The target is an acylphosphatase from Euryarchaeota.

Target sequence: MKTIEIRISGRVQGVGFRACVRKIATDLGIGGEVMNLPDGKVLITATGEPVVLDKFASMLYGCPRVIIRDLSLQEIPLVRFPEFTIQRGAYQYST

Starting binder sequence: SPAEERRLFRLALGAMLREYRQAQGRIREMRKYNPRLARAAQRLFEQYRRVLRRLQRRGSLTLAEIREVRRIMKQMNRYFIEFEEEMRRRAQQ

Modelled complex:
């Protein structure tokens, strides 16, 4: 088990990407969260087995209407998530 | 477990087939307006197709192959974005 942050740029906001991310994560049994960032990127925090997390990241490219220009992964300290959610929390910069 | 491995295989295959169909359609459209860019994307698409055939044949991909898919898609998507920007510019004329 490890926790990663995934930062994603491209045509990734306003196209249903966060819902697609949540569905894929739920299907894979990955806990975590996804949110839009003010700079137009998407931030994902995900916890799972390393192979499953890499599969998760690659499967995001198949989301409809989405074009990922760049996707970077960074390991962070382990965080447990009971499920995968869409967040507007501490990193919400609009509304 | 064998059941979990089978389920992950089906999910990965489904995702790769969706990516394949989307990329194929985008390259077909690109070919109409920018053949040079379409040829560049087509070369990456052939690499993607080879990885997809490996998944279909073996029922799994290694970590290196999973990361190879991401690299290929990242570069193809840069061409798709470049094409969309070009089409947007043409529509303004």
């Amino acid at each position: 088990m490890k926790t990663i942050e995934i930062r994603i740029s491209g045509r990734v906001q306003g196209v249903g990407f966060r819902a697609c991310v949540r569905k894929i994560a739920t299907d894979l049994g990955i806990g975590g969260e996804v949110m839009n960032l003010p700079d137009g990127k998407v931030l994902i925090t995900a916890t799972g087995e390393p192979v499953v997390l890499d599969k998760f990241a690659s499967m995001l490219y198949g989301c409809p209407r989405v074009i990922i220009r760049d996707l970077s992964l960074q390991e962070i300290p382990l965080v447990r998530f009971p499920e995968f959610t869409i967040q507007r929390g501490a990193y919400q910069y609009s509304t | 477990s064998p059941a979990e491995e089978r389920r992950l295989f089906r999910l990965a295959l489904g995702a790769m087939l969706r990516e394949y169909r989307q990329a194929q359609g985008r390259i077909r459209e690109m070919r109409k307006y920018n053949p040079r860019l379409a040829r560049a994307a087509q070369r990456l698409f052939e690499q993607y197709r080879r990885v997809l055939r490996r998944l279909q044949r073996r029922g799994s991909l290694t970590l290196a192959e999973i990361r190879e898919v991401r690299r290929i898609m990242k570069q193809m998507n840069r061409y798709f974005i470049e094409f969309e920007e070009e089409m947007r510019r043409r529509a303004q004329q």

All structures and binding outcomes here are computed predictions rather than measurements.

The L8R mutant should bind the target far less avidly than the parent sequence, here the starting binder. Leu8, in binder helix 1, only grazes target Leu28, Val52 and Lys55. With arginine, no reliable complex is predicted, perhaps because a positive charge is unwelcome beside hydrophobic side chains and a lysine.

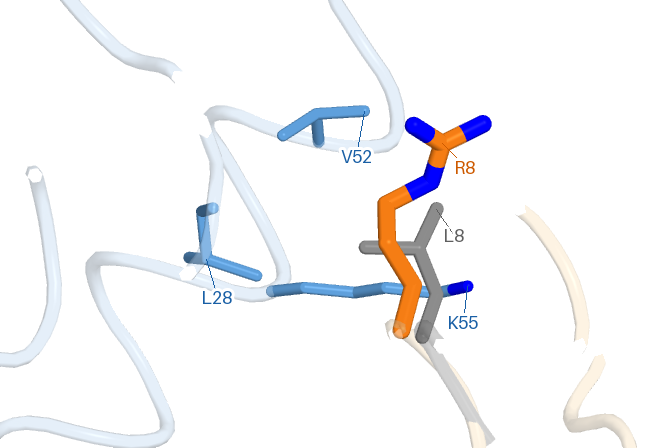
L8R laid onto the parent's pose near target Leu28, Val52 and Lys55, with the old side chain gray, the new one orange and target residues blue. Only one of the repeated predictions is pictured each time, with dashes for its possible hydrogen bonds; the text counts only contacts that most of the models share.

Summary for N77L: a large predicted setback. Asn77, in binder helix 3, rests against target Ile67 and hydrogen-bonds to the backbone of target Ile68. Leucine is similar in size, but its side chain cannot form that bond, which may be why the variant cannot be placed on the target with confidence.

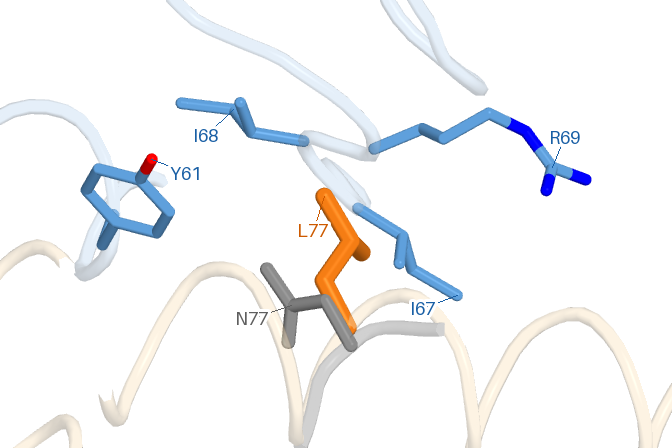
N77L laid onto the parent's pose, with target Tyr61, Ile67, Ile68 and Arg69.

The I81L variant should bind the target much more tightly than the parent sequence. Both residues lie against target Ile67 and Arg69 from helix 3, while binder Lys74 loses its packing with target Asp70. These contacts do not explain the gain, though leucine's greater preference for helices could contribute. I81L is carried forward.

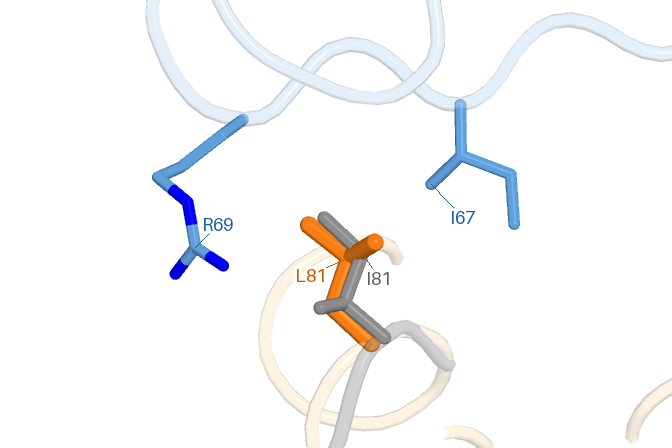
I81L beside target Ile67 and Arg69.

When R70E is introduced, the modelled complex is far weaker. Arg70, in binder helix 3, forms a salt bridge with target Asp54, hydrogen-bonds to that residue's backbone and to Ser58, and lies across Ala57, Ser58 and Tyr61 of the same target helix. Glutamate yields no dependable binding geometry, plausibly because it gives up this network and faces Asp54 with a like charge.

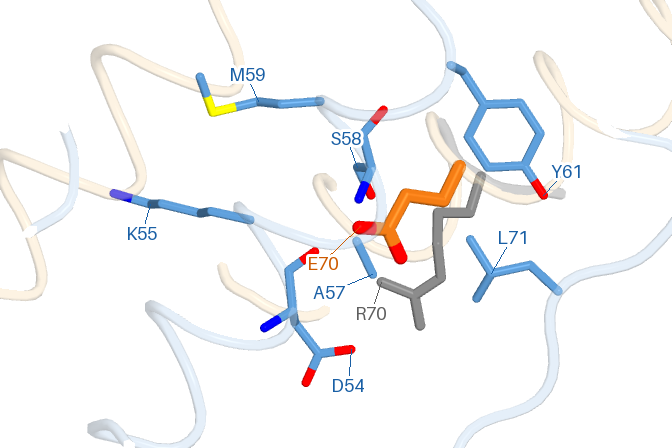
R70E overlaid on the parent's pose, with target Asp54, Ala57, Ser58 and Tyr61.

Put simply, R70K is predicted to make this binder stick to the target much less tightly. Lysine keeps the positive charge, yet again no convincing complex emerges. Charge alone therefore seems insufficient: arginine's broad guanidinium group can donate hydrogen bonds in several directions, which probably suits target Asp54 and Ser58 better than lysine's amine does.

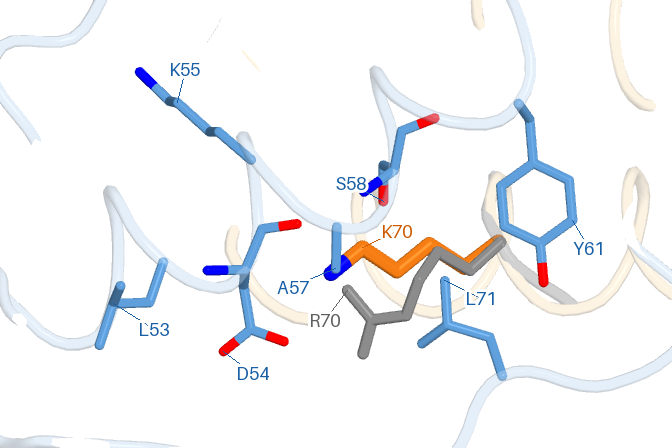
R70K overlaid on the parent's pose, with target Asp54, Ala57, Ser58 and Tyr61.

The Q22V mutant should bind less avidly than the parent sequence. Gln22, in binder helix 1, hydrogen-bonds to the backbone of Gly62 at the end of a target helix. Valine, short and nonpolar, makes no lasting contact with the target, so the missing bond is the likely cost.

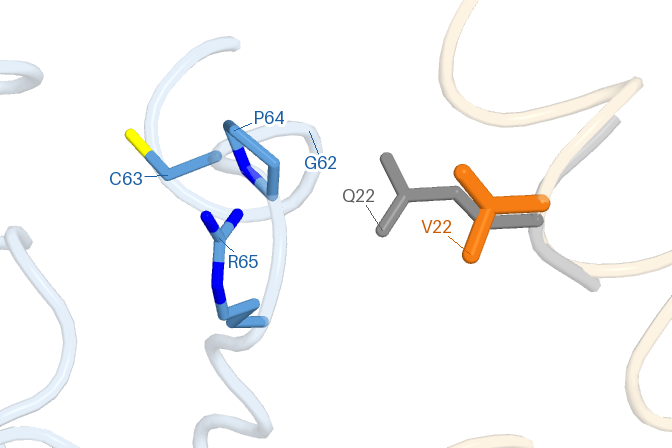
Q22V near target Gly62, Cys63, Pro64 and Arg65.

Summary for N77S: a major setback in predicted binding. In the current parent, Asn77 packs against target Ile67 and Ile68 and bonds to the Ile68 backbone, whereas serine merely brushes these residues and target Tyr61. Binder Arg70 also loses its hydrogen bond to target Ser58. Together with N77L, this suggests that the position needs both polarity and sufficient reach.

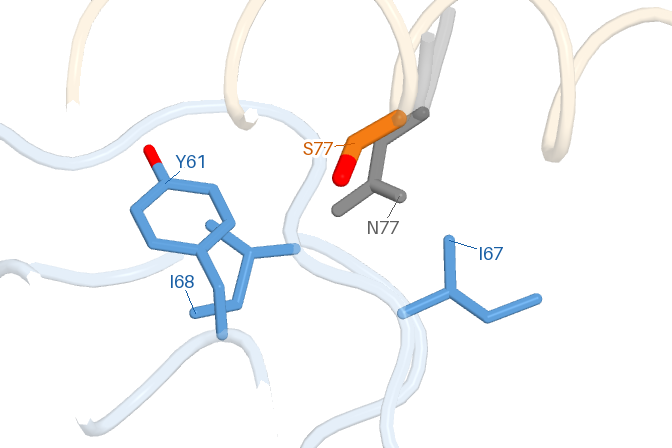
N77S with target Tyr61, Ile67 and Ile68.

The E84W variant should bind far less tightly than the parent sequence. Glu84, in binder helix 3, forms a salt bridge with Arg11 in a target loop, and tryptophan replaces this with packing. Binder Arg26 gains a hydrogen bond to the backbone of target Val66 and no longer sits close to the like-charged Arg11. These changes apparently cannot make up for the lost charge pair.

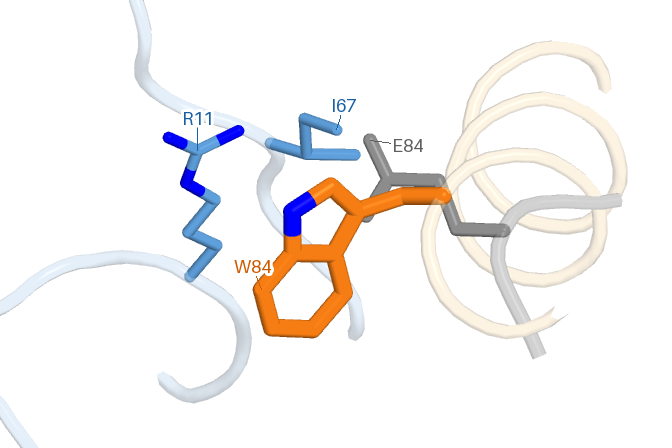
E84W with target Arg11 and Ile67.

When Q22S is introduced, the complex is predicted to be weaker. Serine loses the bond to the target Gly62 backbone and finds no stable contact in its place. Nearby, binder Glu19 also lets go of target Tyr61 and Gly62. Since both valine and polar serine fall short, glutamine's length probably matters.

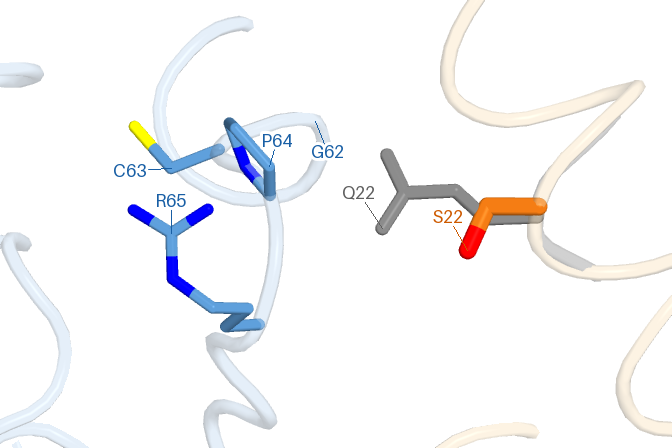
Q22S near target Gly62, Cys63, Pro64 and Arg65.

Put simply, E19F should make this binder stick much more tightly. Glu19, in binder helix 1, packs against target Tyr61 and Gly62 and hydrogen-bonds to the Gly62 backbone. Phenylalanine touches them only lightly, while binder Met73 gains packing with target Ser58. The contacts do not readily account for so large a gain; one possibility is that binding no longer has to strip water from a charged group here. E19F joins I81L in the parent sequence.

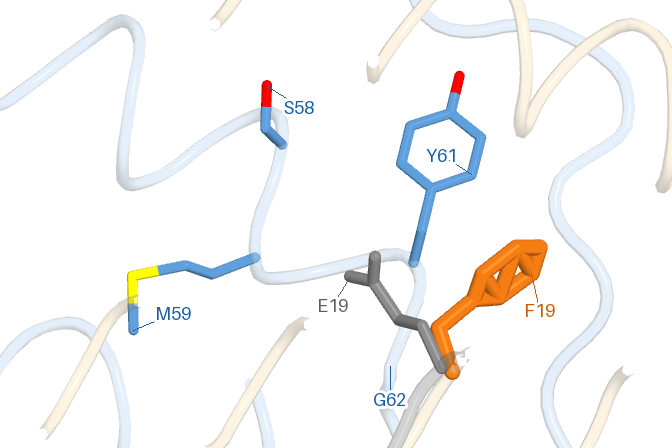
E19F with target Ser58, Met59, Tyr61 and Gly62.

The L81D mutant is expected to bind far less avidly than the parent sequence. Binder Leu81 sits against target Ile67 and Arg69, and with aspartate the binder's placement becomes uncertain. An acid might seem a good partner for Arg69, but this site appears to prefer nonpolar bulk, and aspartate is also a poor helix former.

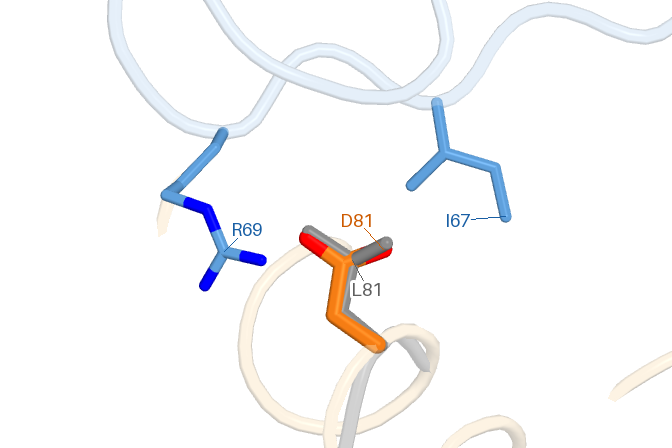
L81D superimposed on the parent's pose, with target Ile67 and Arg69.

Summary for V69L: an essentially neutral change in predicted binding. Val69, in binder helix 3, has no persistent target contact, and leucine only just reaches target Ser58. So light a touch seems to add little, and the parent keeps valine.

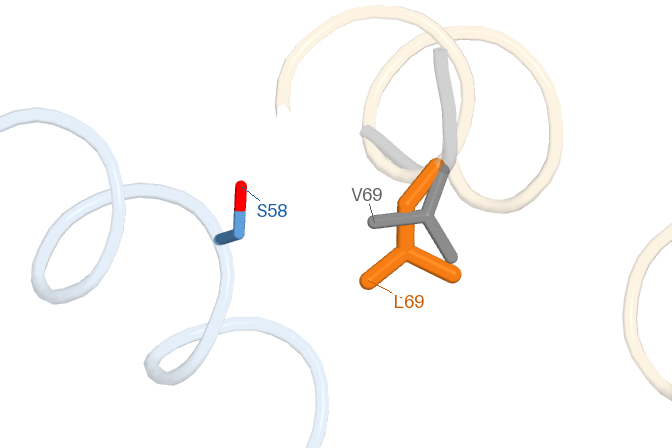
V69L near target Ser58.

The M73W variant should bind much less tightly than the parent sequence. Like methionine, tryptophan at this helix 3 position lies against target Ser58 and Tyr61. Elsewhere, binder Leu8 and Leu11 gain packing with target Lys55 and Met59, respectively. However, binder Ile66 loses its packing with target Asp54 and its backbone hydrogen bond to Ser58, and binder Arg70 comes away from target Ala57. The bulky ring may be disturbing how helix 3 seats.

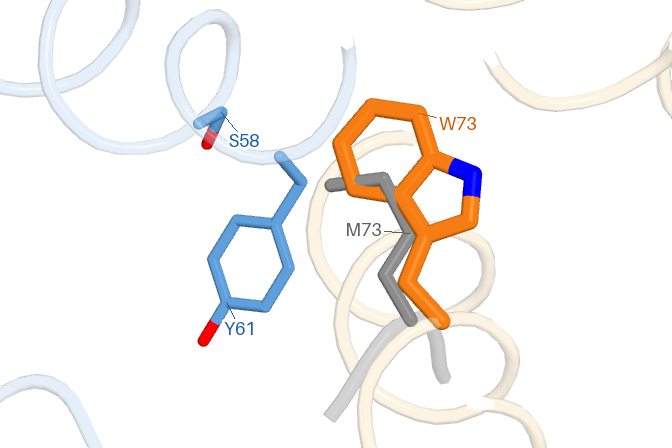
M73W with target Ser58 and Tyr61.

When R70Y is introduced, the computed complex is far weaker. Tyrosine retains packing with target Ala57, Ser58 and Tyr61 and hydrogen-bonds to the backbones of Asp54 and Ser58, but the Asp54 salt bridge is gone. Binder Ile66 also loses its hold on target Asp54, Lys55 and Ser58. New packing, from binder Leu8 to target Lys55 and from binder Phe80 and Glu84 to target Ile67, does not compensate. Taken together, the substitutions at this position suggest a need for both arginine's charge and its shape.

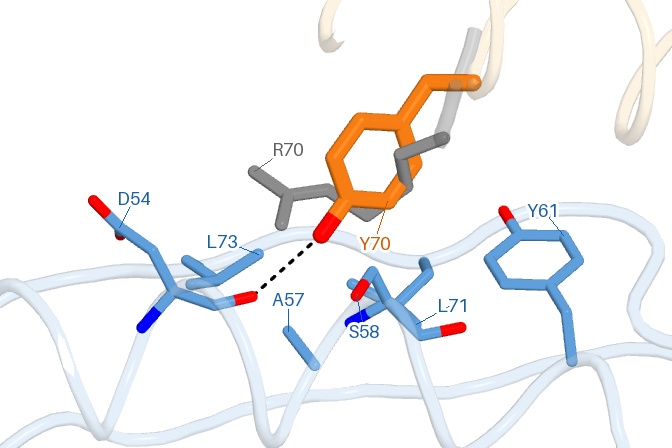
R70Y with target Asp54, Ala57, Ser58 and Tyr61.

Put simply, A12F is expected to make this binder stick more tightly. Ala12, in binder helix 1, makes no consistent contact with the target, whereas phenylalanine reaches target Lys55, Ser58 and Met59. Binder Leu8 also settles against target Leu28, and binder Lys74 against target Tyr61. The ring likely fills unused space, meeting the methionine and the nonpolar stem of Lys55. A12F is carried forward.

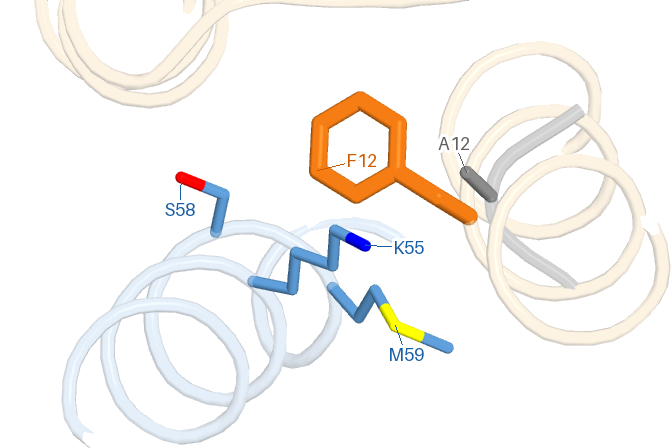
A12F with target Lys55, Ser58 and Met59.

The R26Y mutant should bind about as avidly as the parent sequence. Arg26, in binder helix 1, leans on target Ile67 and lies near the like charge of target Arg11. Tyrosine keeps the packing and removes the charge, so any repulsion may be mild or its relief offset by another effect. The parent keeps arginine.

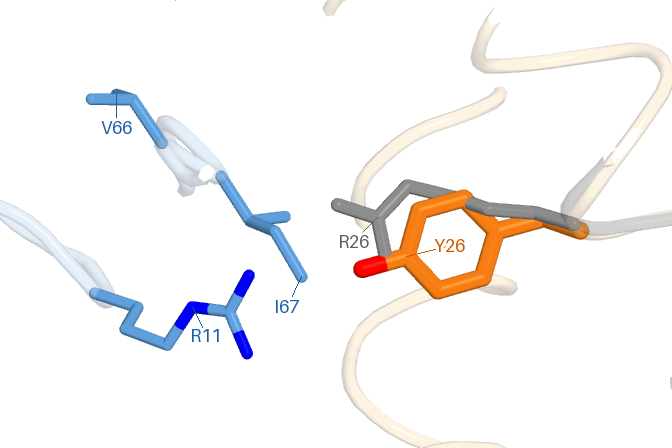
R26Y with target Arg11, Val66 and Ile67.

The best design in the series combines A12F, E19F and I81L. Its interface is modelled with confidence, and it is predicted to bind far better than the starting binder.

Final binder sequence: SPAEERRLFRLFLGAMLRFYRQAQGRIREMRKYNPRLARAAQRLFEQYRRVLRRLQRRGSLTLAEIREVRRIMKQMNRYFLEFEEEMRRRAQQ

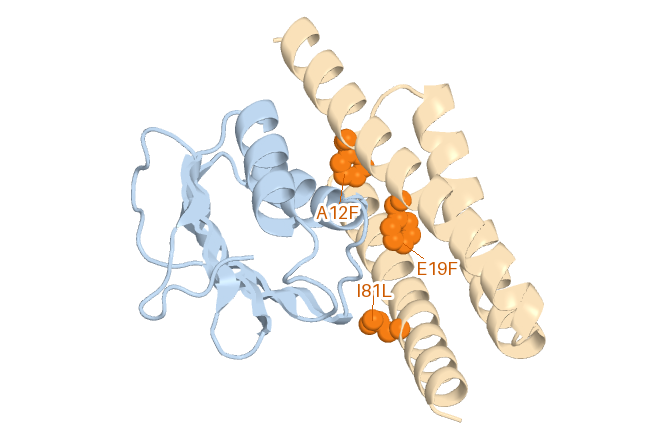
The whole final complex, with the target pale blue, the binder pale orange and the side chains changed by A12F, E19F and I81L as orange spheres.

The predictions favor a binder whose helices 1 and 3 cover the target helix from Asp54 to Gly62 and the loop around Ile67, with closely fitted polar anchors. These are binder Arg70 for target Asp54 and Ser58, binder Asn77 for the target Ile68 backbone, binder Glu84 for target Arg11 and, less critically, binder Gln22 for the target Gly62 backbone.

Around these anchors, the models prefer nonpolar side chains sized to their sites. Phenylalanine suits binder position 12, over target Lys55, Ser58 and Met59, and position 19, which packs against target Tyr61 in the final design. Flexible methionine suits position 73, and leucine suits position 81 against target Ile67 and Arg69.

The predictions argue against arginine at binder position 8, aspartate at 81, tryptophan at 73 or 84, shorter or nonpolar residues at 22 and 77, and even a conservative lysine at 70. Leucine at 69 and tyrosine at 26 make little difference. Added packing appears most useful where it leaves the polar anchors and the seating of helix 3 intact.